User: A loop asparagine, with binder side chains clustered around it, stands out on this target, a DUF6970 domain-containing protein from Bacteroidota.

Target: MKLIIGLLACSLALMSCSDIDPDAPDCIKHSIRGFRSTTACDEGANVKEYLFQNQLVYVFDPGTCGADMTSEVMDEGCETLGYLGGIAGNTIINGDSFSGADYQRTIWKN

Starting minibinder: NPAGLKPWAALSPEQKAESKRVNEYYKPLRKRVQEMPADSPEQKQRRESLRKKLLAEQLAALAAIQ

How do they fit together?

Expert: That asparagine is target N54, met by binder L5, W8 and L62. The binder's two helices also reach target strand residues, including L51 and D102 through R105. All structures and outcomes here are computed, so any statement about binding is a prediction rather than a measurement. Each mutant is compared with the parent, the best design so far.

User: What does R51Q do in helix 2?

Expert: It ties with the parent in silico and is not kept. Arginine forms a salt bridge with target E49 but lies against the positive target R105, while glutamine only grazes that area. Losing an attraction and a repulsion together may even out.

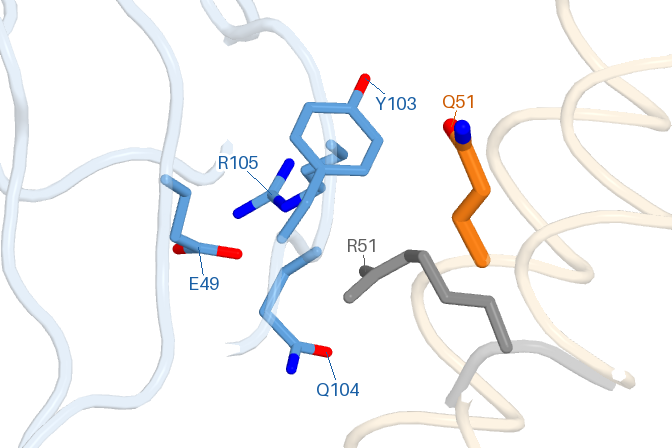
R51Q near target E49, Y103, Q104 and R105, with the old side chain gray, the new one orange and target residues blue. Throughout, dashed lines are the polar contacts of just the one model drawn; the description keeps to bonds found in a majority of the models.

User: And S19Y, in helix 1?

Expert: This mutant underperforms badly in silico. Serine hardly reaches target N54, whereas tyrosine presses against it, and binder K20 loses its salt bridge to target D96. The ring may be too bulky here.

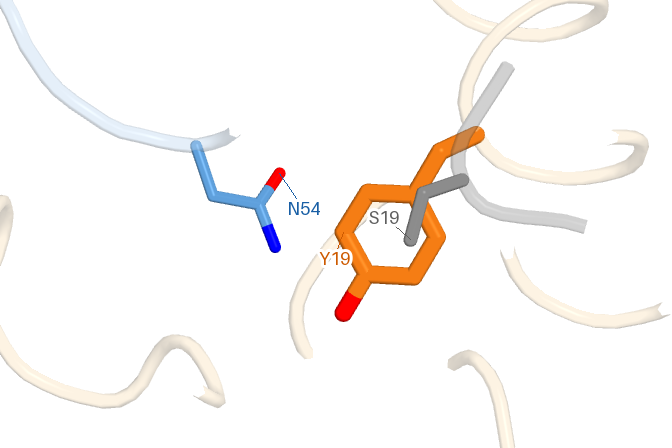
S19Y beside target N54.

User: What about K27L, further along that helix?

Expert: In silico, it underperforms. Lysine hydrogen-bonds to the backbone of target G100; leucine cannot, and rests on target D102 instead. That trade seems unfavorable in this parent.

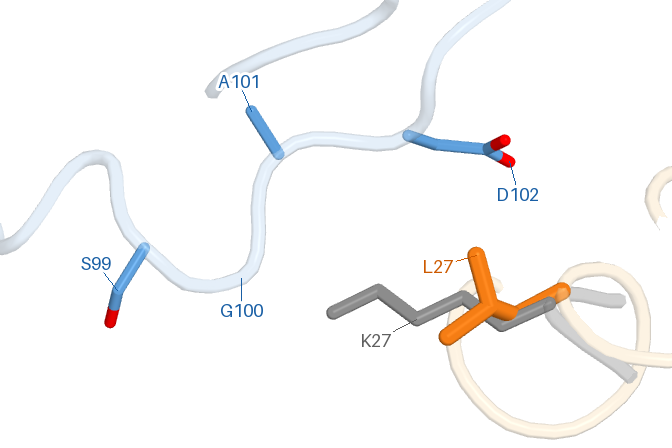
K27L with target S99 through D102.

User: How does W8G fare in the N-terminal loop?

Expert: It underperforms by a wide margin in silico. Tryptophan covers target Q53 and N54 and hydrogen-bonds to target D96. Glycine scarcely meets Q53, the binder shifts, and its N1, P2 and L5 lose contacts, suggesting that the ring anchors the loop.

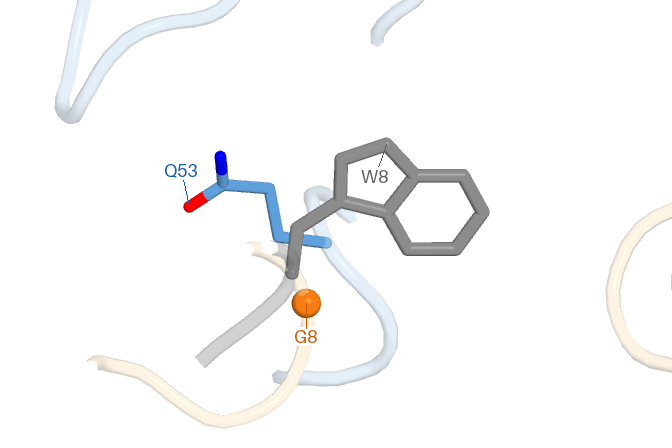
W8G near target Q53, with the old binder overlaid on the new pose.

User: And L11Q, in the same loop?

Expert: The swap underperforms in silico. Both side chains merely brush target N54, so direct contacts explain little. Binder P2 leaves target Q55 and the K20 bridge breaks, so leucine may help shape the loop.

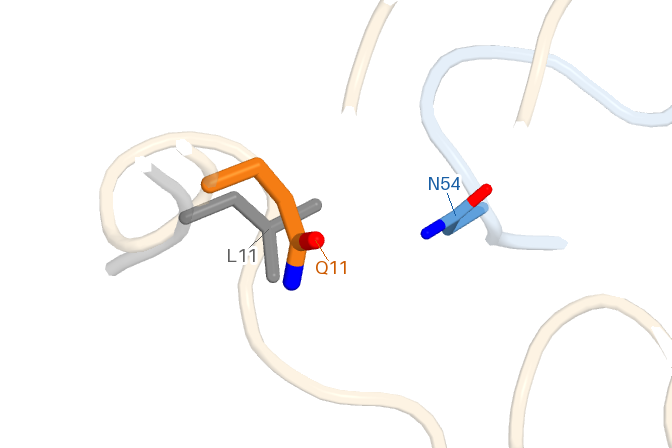
L11Q near target N54.

User: What if loop swap L5A joins L59K in helix 2?

Expert: Together they underperform in silico. Alanine gives up leucine's packing on target N54, while position 59 goes from skimming target L51 to skimming target L56. The lost packing is a plausible cause, but neither swap is isolated.

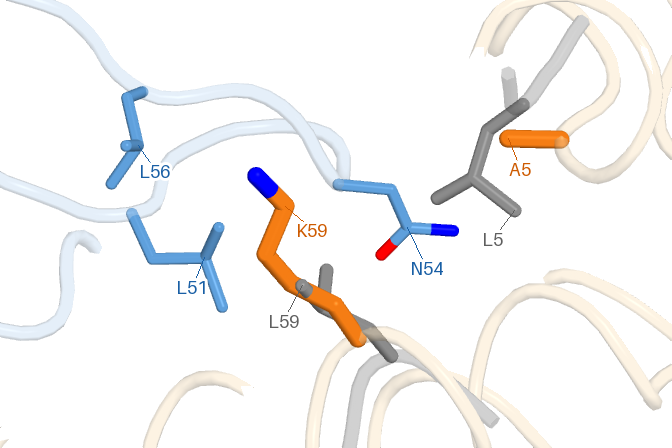
L5A and L59K with target L51, N54 and L56.

User: How about R51M with L59E?

Expert: The pair underperforms severely in silico. Methionine cannot form arginine's bridge to target E49, and glutamate puts a charge where leucine lay near target L51. No reliable binding arrangement emerges, so the cause is uncertain.

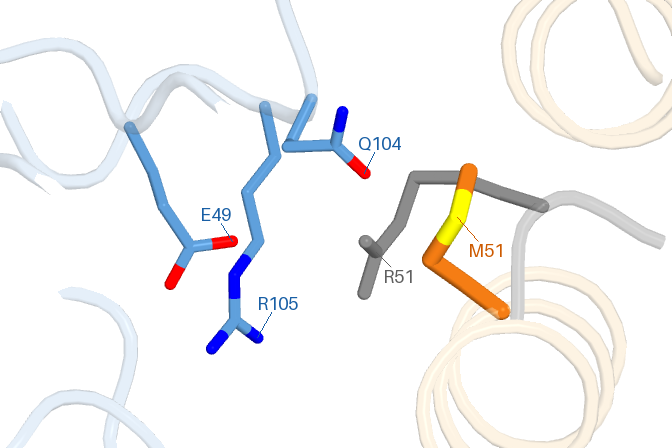
R51M with target E49, Q104 and R105.

User: What happens with R30S in helix 1?

Expert: It outperforms the parent in silico and takes its place. Arginine lies across target D102 and Q104, with a salt bridge to the first and a hydrogen bond to the second. Serine simply hydrogen-bonds to D102. Binder Q58 loses its own bond to D102, but binder L55 now settles on Q104, so the shorter side chain may allow a better fit.

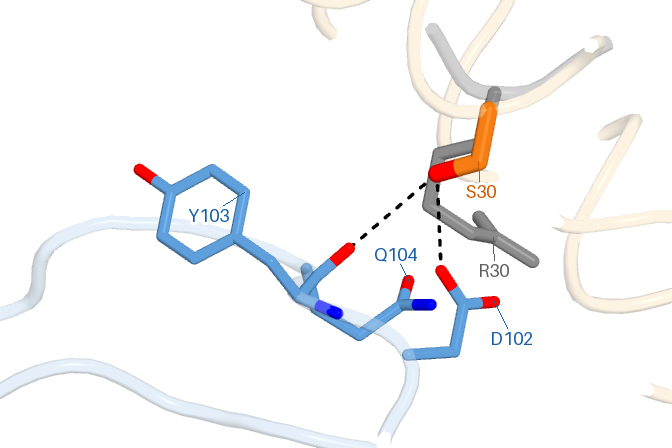
R30S with target D102, Y103 and Q104.

User: And R51I with L55A, both in helix 2?

Expert: In silico, this mutant underperforms heavily. In the parent, R51 bonds to target E49 and Q104, and L55 also leans on Q104. Isoleucine cannot make those polar links and alanine has less reach, but with no trustworthy pose, blame cannot be assigned.

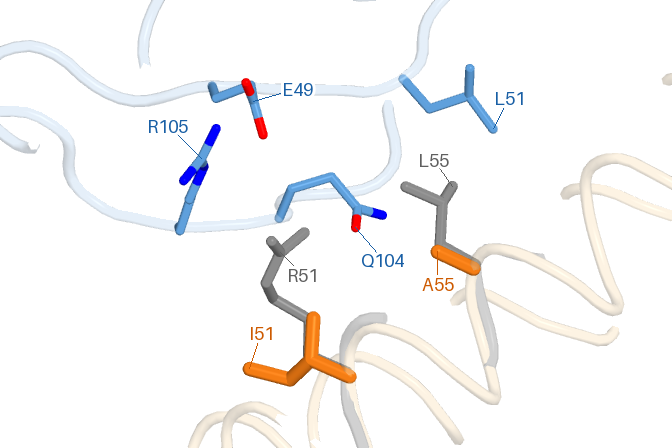
R51I and L55A overlaid on the earlier design's pose, with target E49, L51, Q104 and R105.

User: What does W8S do?

Expert: It underperforms sharply in silico. Residue 8 still touches target Q53 and gains a backbone hydrogen bond there, but loses target N54 and D96. That bond apparently cannot replace a broad ring.

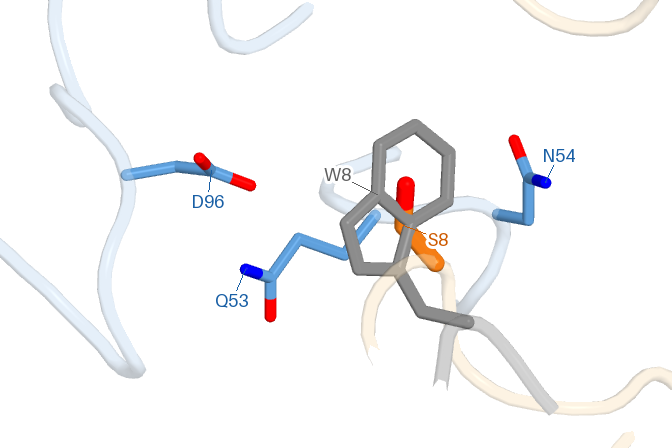
W8S with target Q53, N54 and D96.

User: And R51P?

Expert: The proline mutant greatly underperforms in silico, with no dependable pose. It removes the side chain that bonds to target E49 and Q104, and proline, lacking a backbone NH, probably distorts helix 2.

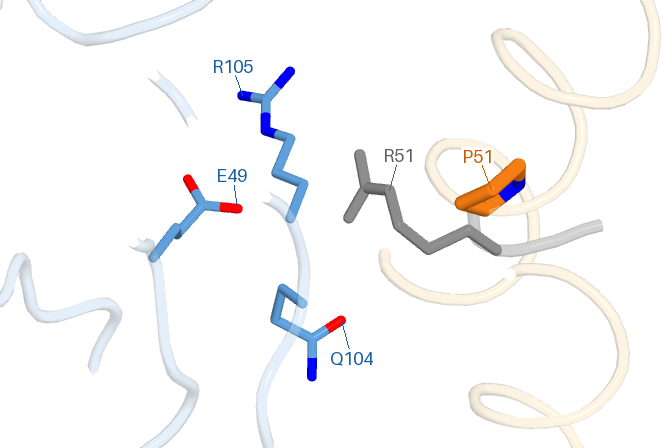
R51P with target E49, Q104 and R105.

User: What about loop swap A9D together with K27F?

Expert: They outperform the parent in silico, and both carry forward. Alanine has no lasting contact, whereas aspartate hydrogen-bonds to target N94. Position 27 trades lysine's bond, by now to the backbone of target S99, for a ring against target D102. Binder S19 also gains a bond to target N54, though W8 loses its bond to target D96. Either swap could be responsible.

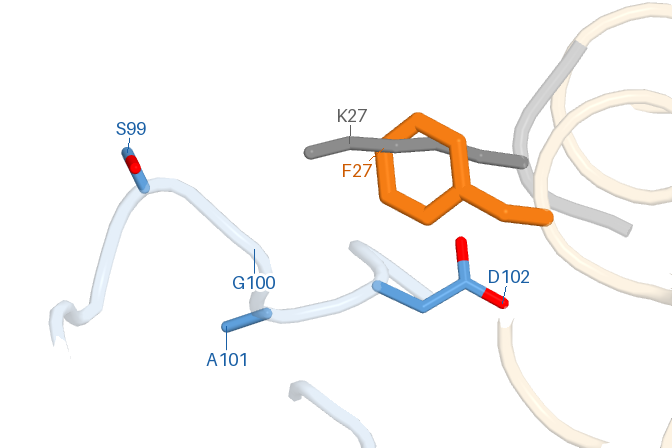
K27F with target S99 through D102.

User: How does W8E compare?

Expert: It underperforms markedly in silico. Glutamate keeps contact with target Q53 but loses target N54 and brings negative charge near target D96. Binder N1, P2 and D9 lose contacts too, consistent with repulsion and a missing anchor.

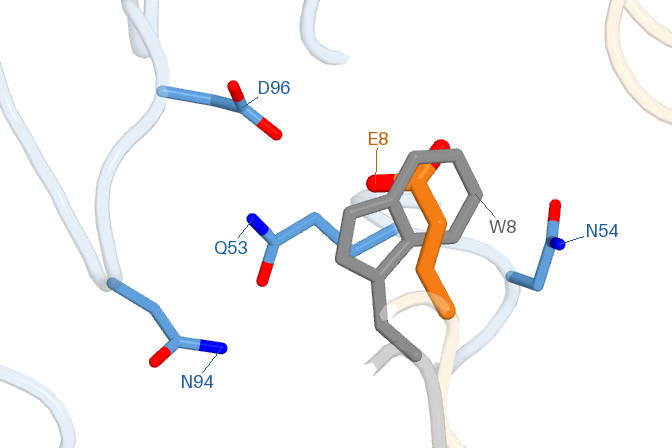
W8E with target Q53, N54, N94 and D96.

User: And loop swap A10D with F27L?

Expert: This combination outperforms in silico, becoming the parent. Position 10 makes no stable target contact either way, and leucine rests on target D102 as phenylalanine does. Binder Q34 moves its backbone bond from target Y103 to Q104, but the contacts leave the gain unexplained. Since K27L underperforms in the starting design, leucine's value may depend on the other swaps.

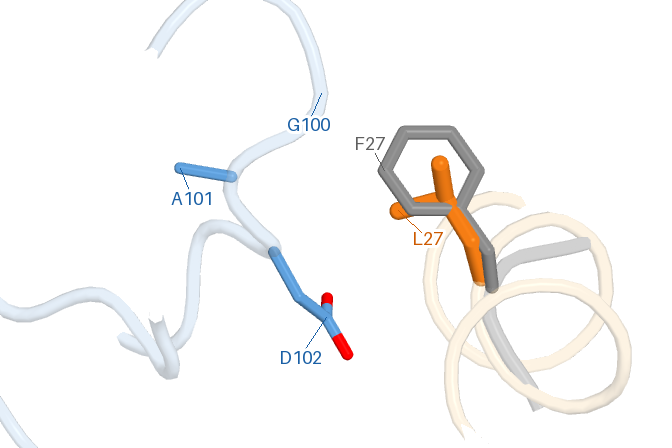
F27L with target G100, A101 and D102.

User: What about S19A with E48L in helix 2?

Expert: They underperform substantially in silico. Alanine lacks the hydroxyl that bonds to target N54, and leucine loses glutamate's faint contact with target R105. Bonds from binder D9, N23 and Q34 also disappear. A disrupted polar network is plausible, though the swaps cannot be separated.

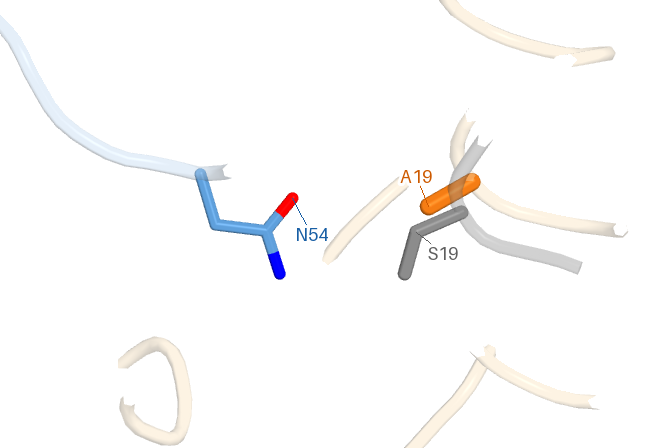
S19A beside target N54.

User: And W8T with Q58N in helix 2?

Expert: In silico, the mutant underperforms by a long way. Threonine loses tryptophan's hold on target Q53 and N54, and the shorter asparagine hardly reaches target L51, where glutamine packs. This matches the other W8 swaps, although Q58N may contribute.

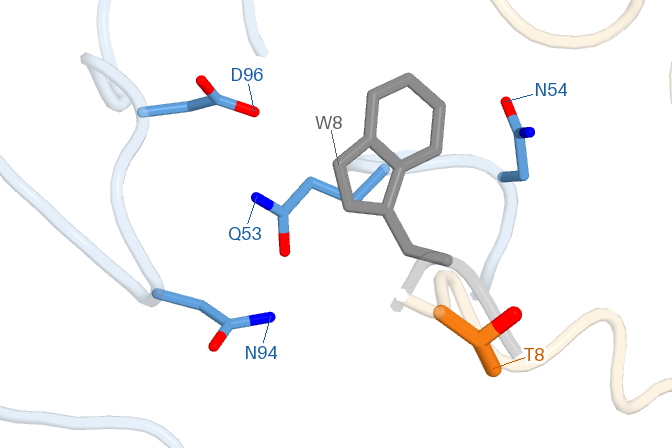
W8T with target Q53, N54, N94 and D96.

User: What does Q34M do in helix 1?

Expert: It runs level in silico, so the parent stays. Methionine keeps the packing on target Y103 without glutamine's bond to the backbone of target Q104, suggesting that this bond is dispensable.

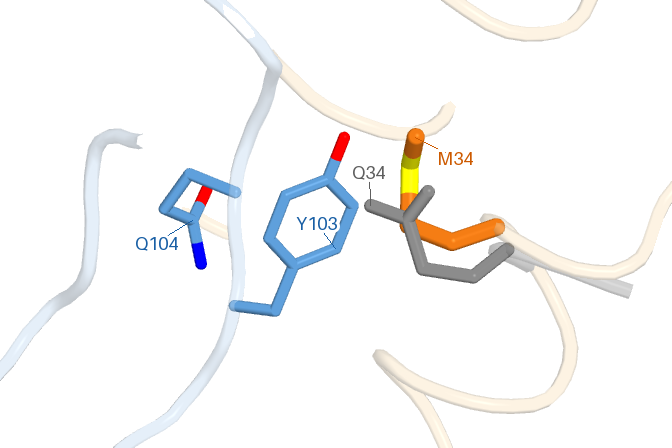
Q34M with target Y103 and Q104.

User: Which design comes out best overall?

Expert: The one carrying A9D, A10D, K27L and R30S. It far outperforms the start in silico, with a confidently predicted interface.

Its sequence: NPAGLKPWDDLSPEQKAESKRVNEYYLPLSKRVQEMPADSPEQKQRRESLRKKLLAEQLAALAAIQ

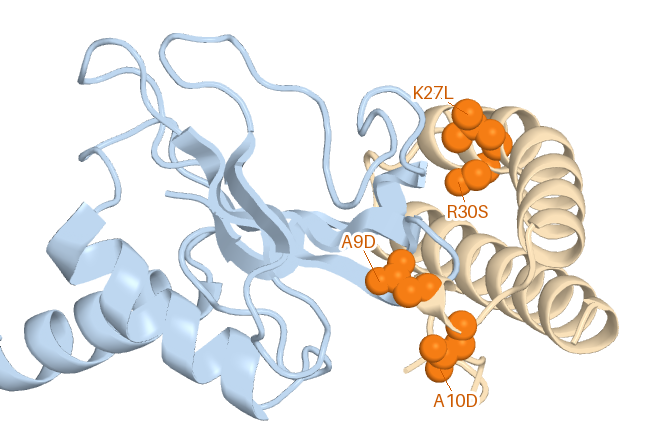
The final complex, with the target pale blue, the binder pale orange and side chains that differ from the start as orange spheres.

User: So what does this target want from a binder?

Expert: The predictions favor a large aromatic at binder position 8, covering target Q53 and N54. Binder L5 and L62 add nonpolar packing on N54, while a small hydroxyl at 19 and N23 supply hydrogen bonds. Nearby, binder D9 and K20 pair with target N94 and D96.

Along the strands, they favor a small polar residue at binder position 30 facing target D102, with leucine at 27 in this final setting. Binder L55 rests on target Q104 and binder Q58 on target L51. Position 34 accepts glutamine or methionine against target Y103, and position 51 seems to suit a long polar side chain, arginine or glutamine.

They disfavor small or acidic residues at 8, tyrosine at 19, glutamine at 11 and proline at 51. Nonpolar swaps at 51 also look risky, though that evidence comes only from double mutants.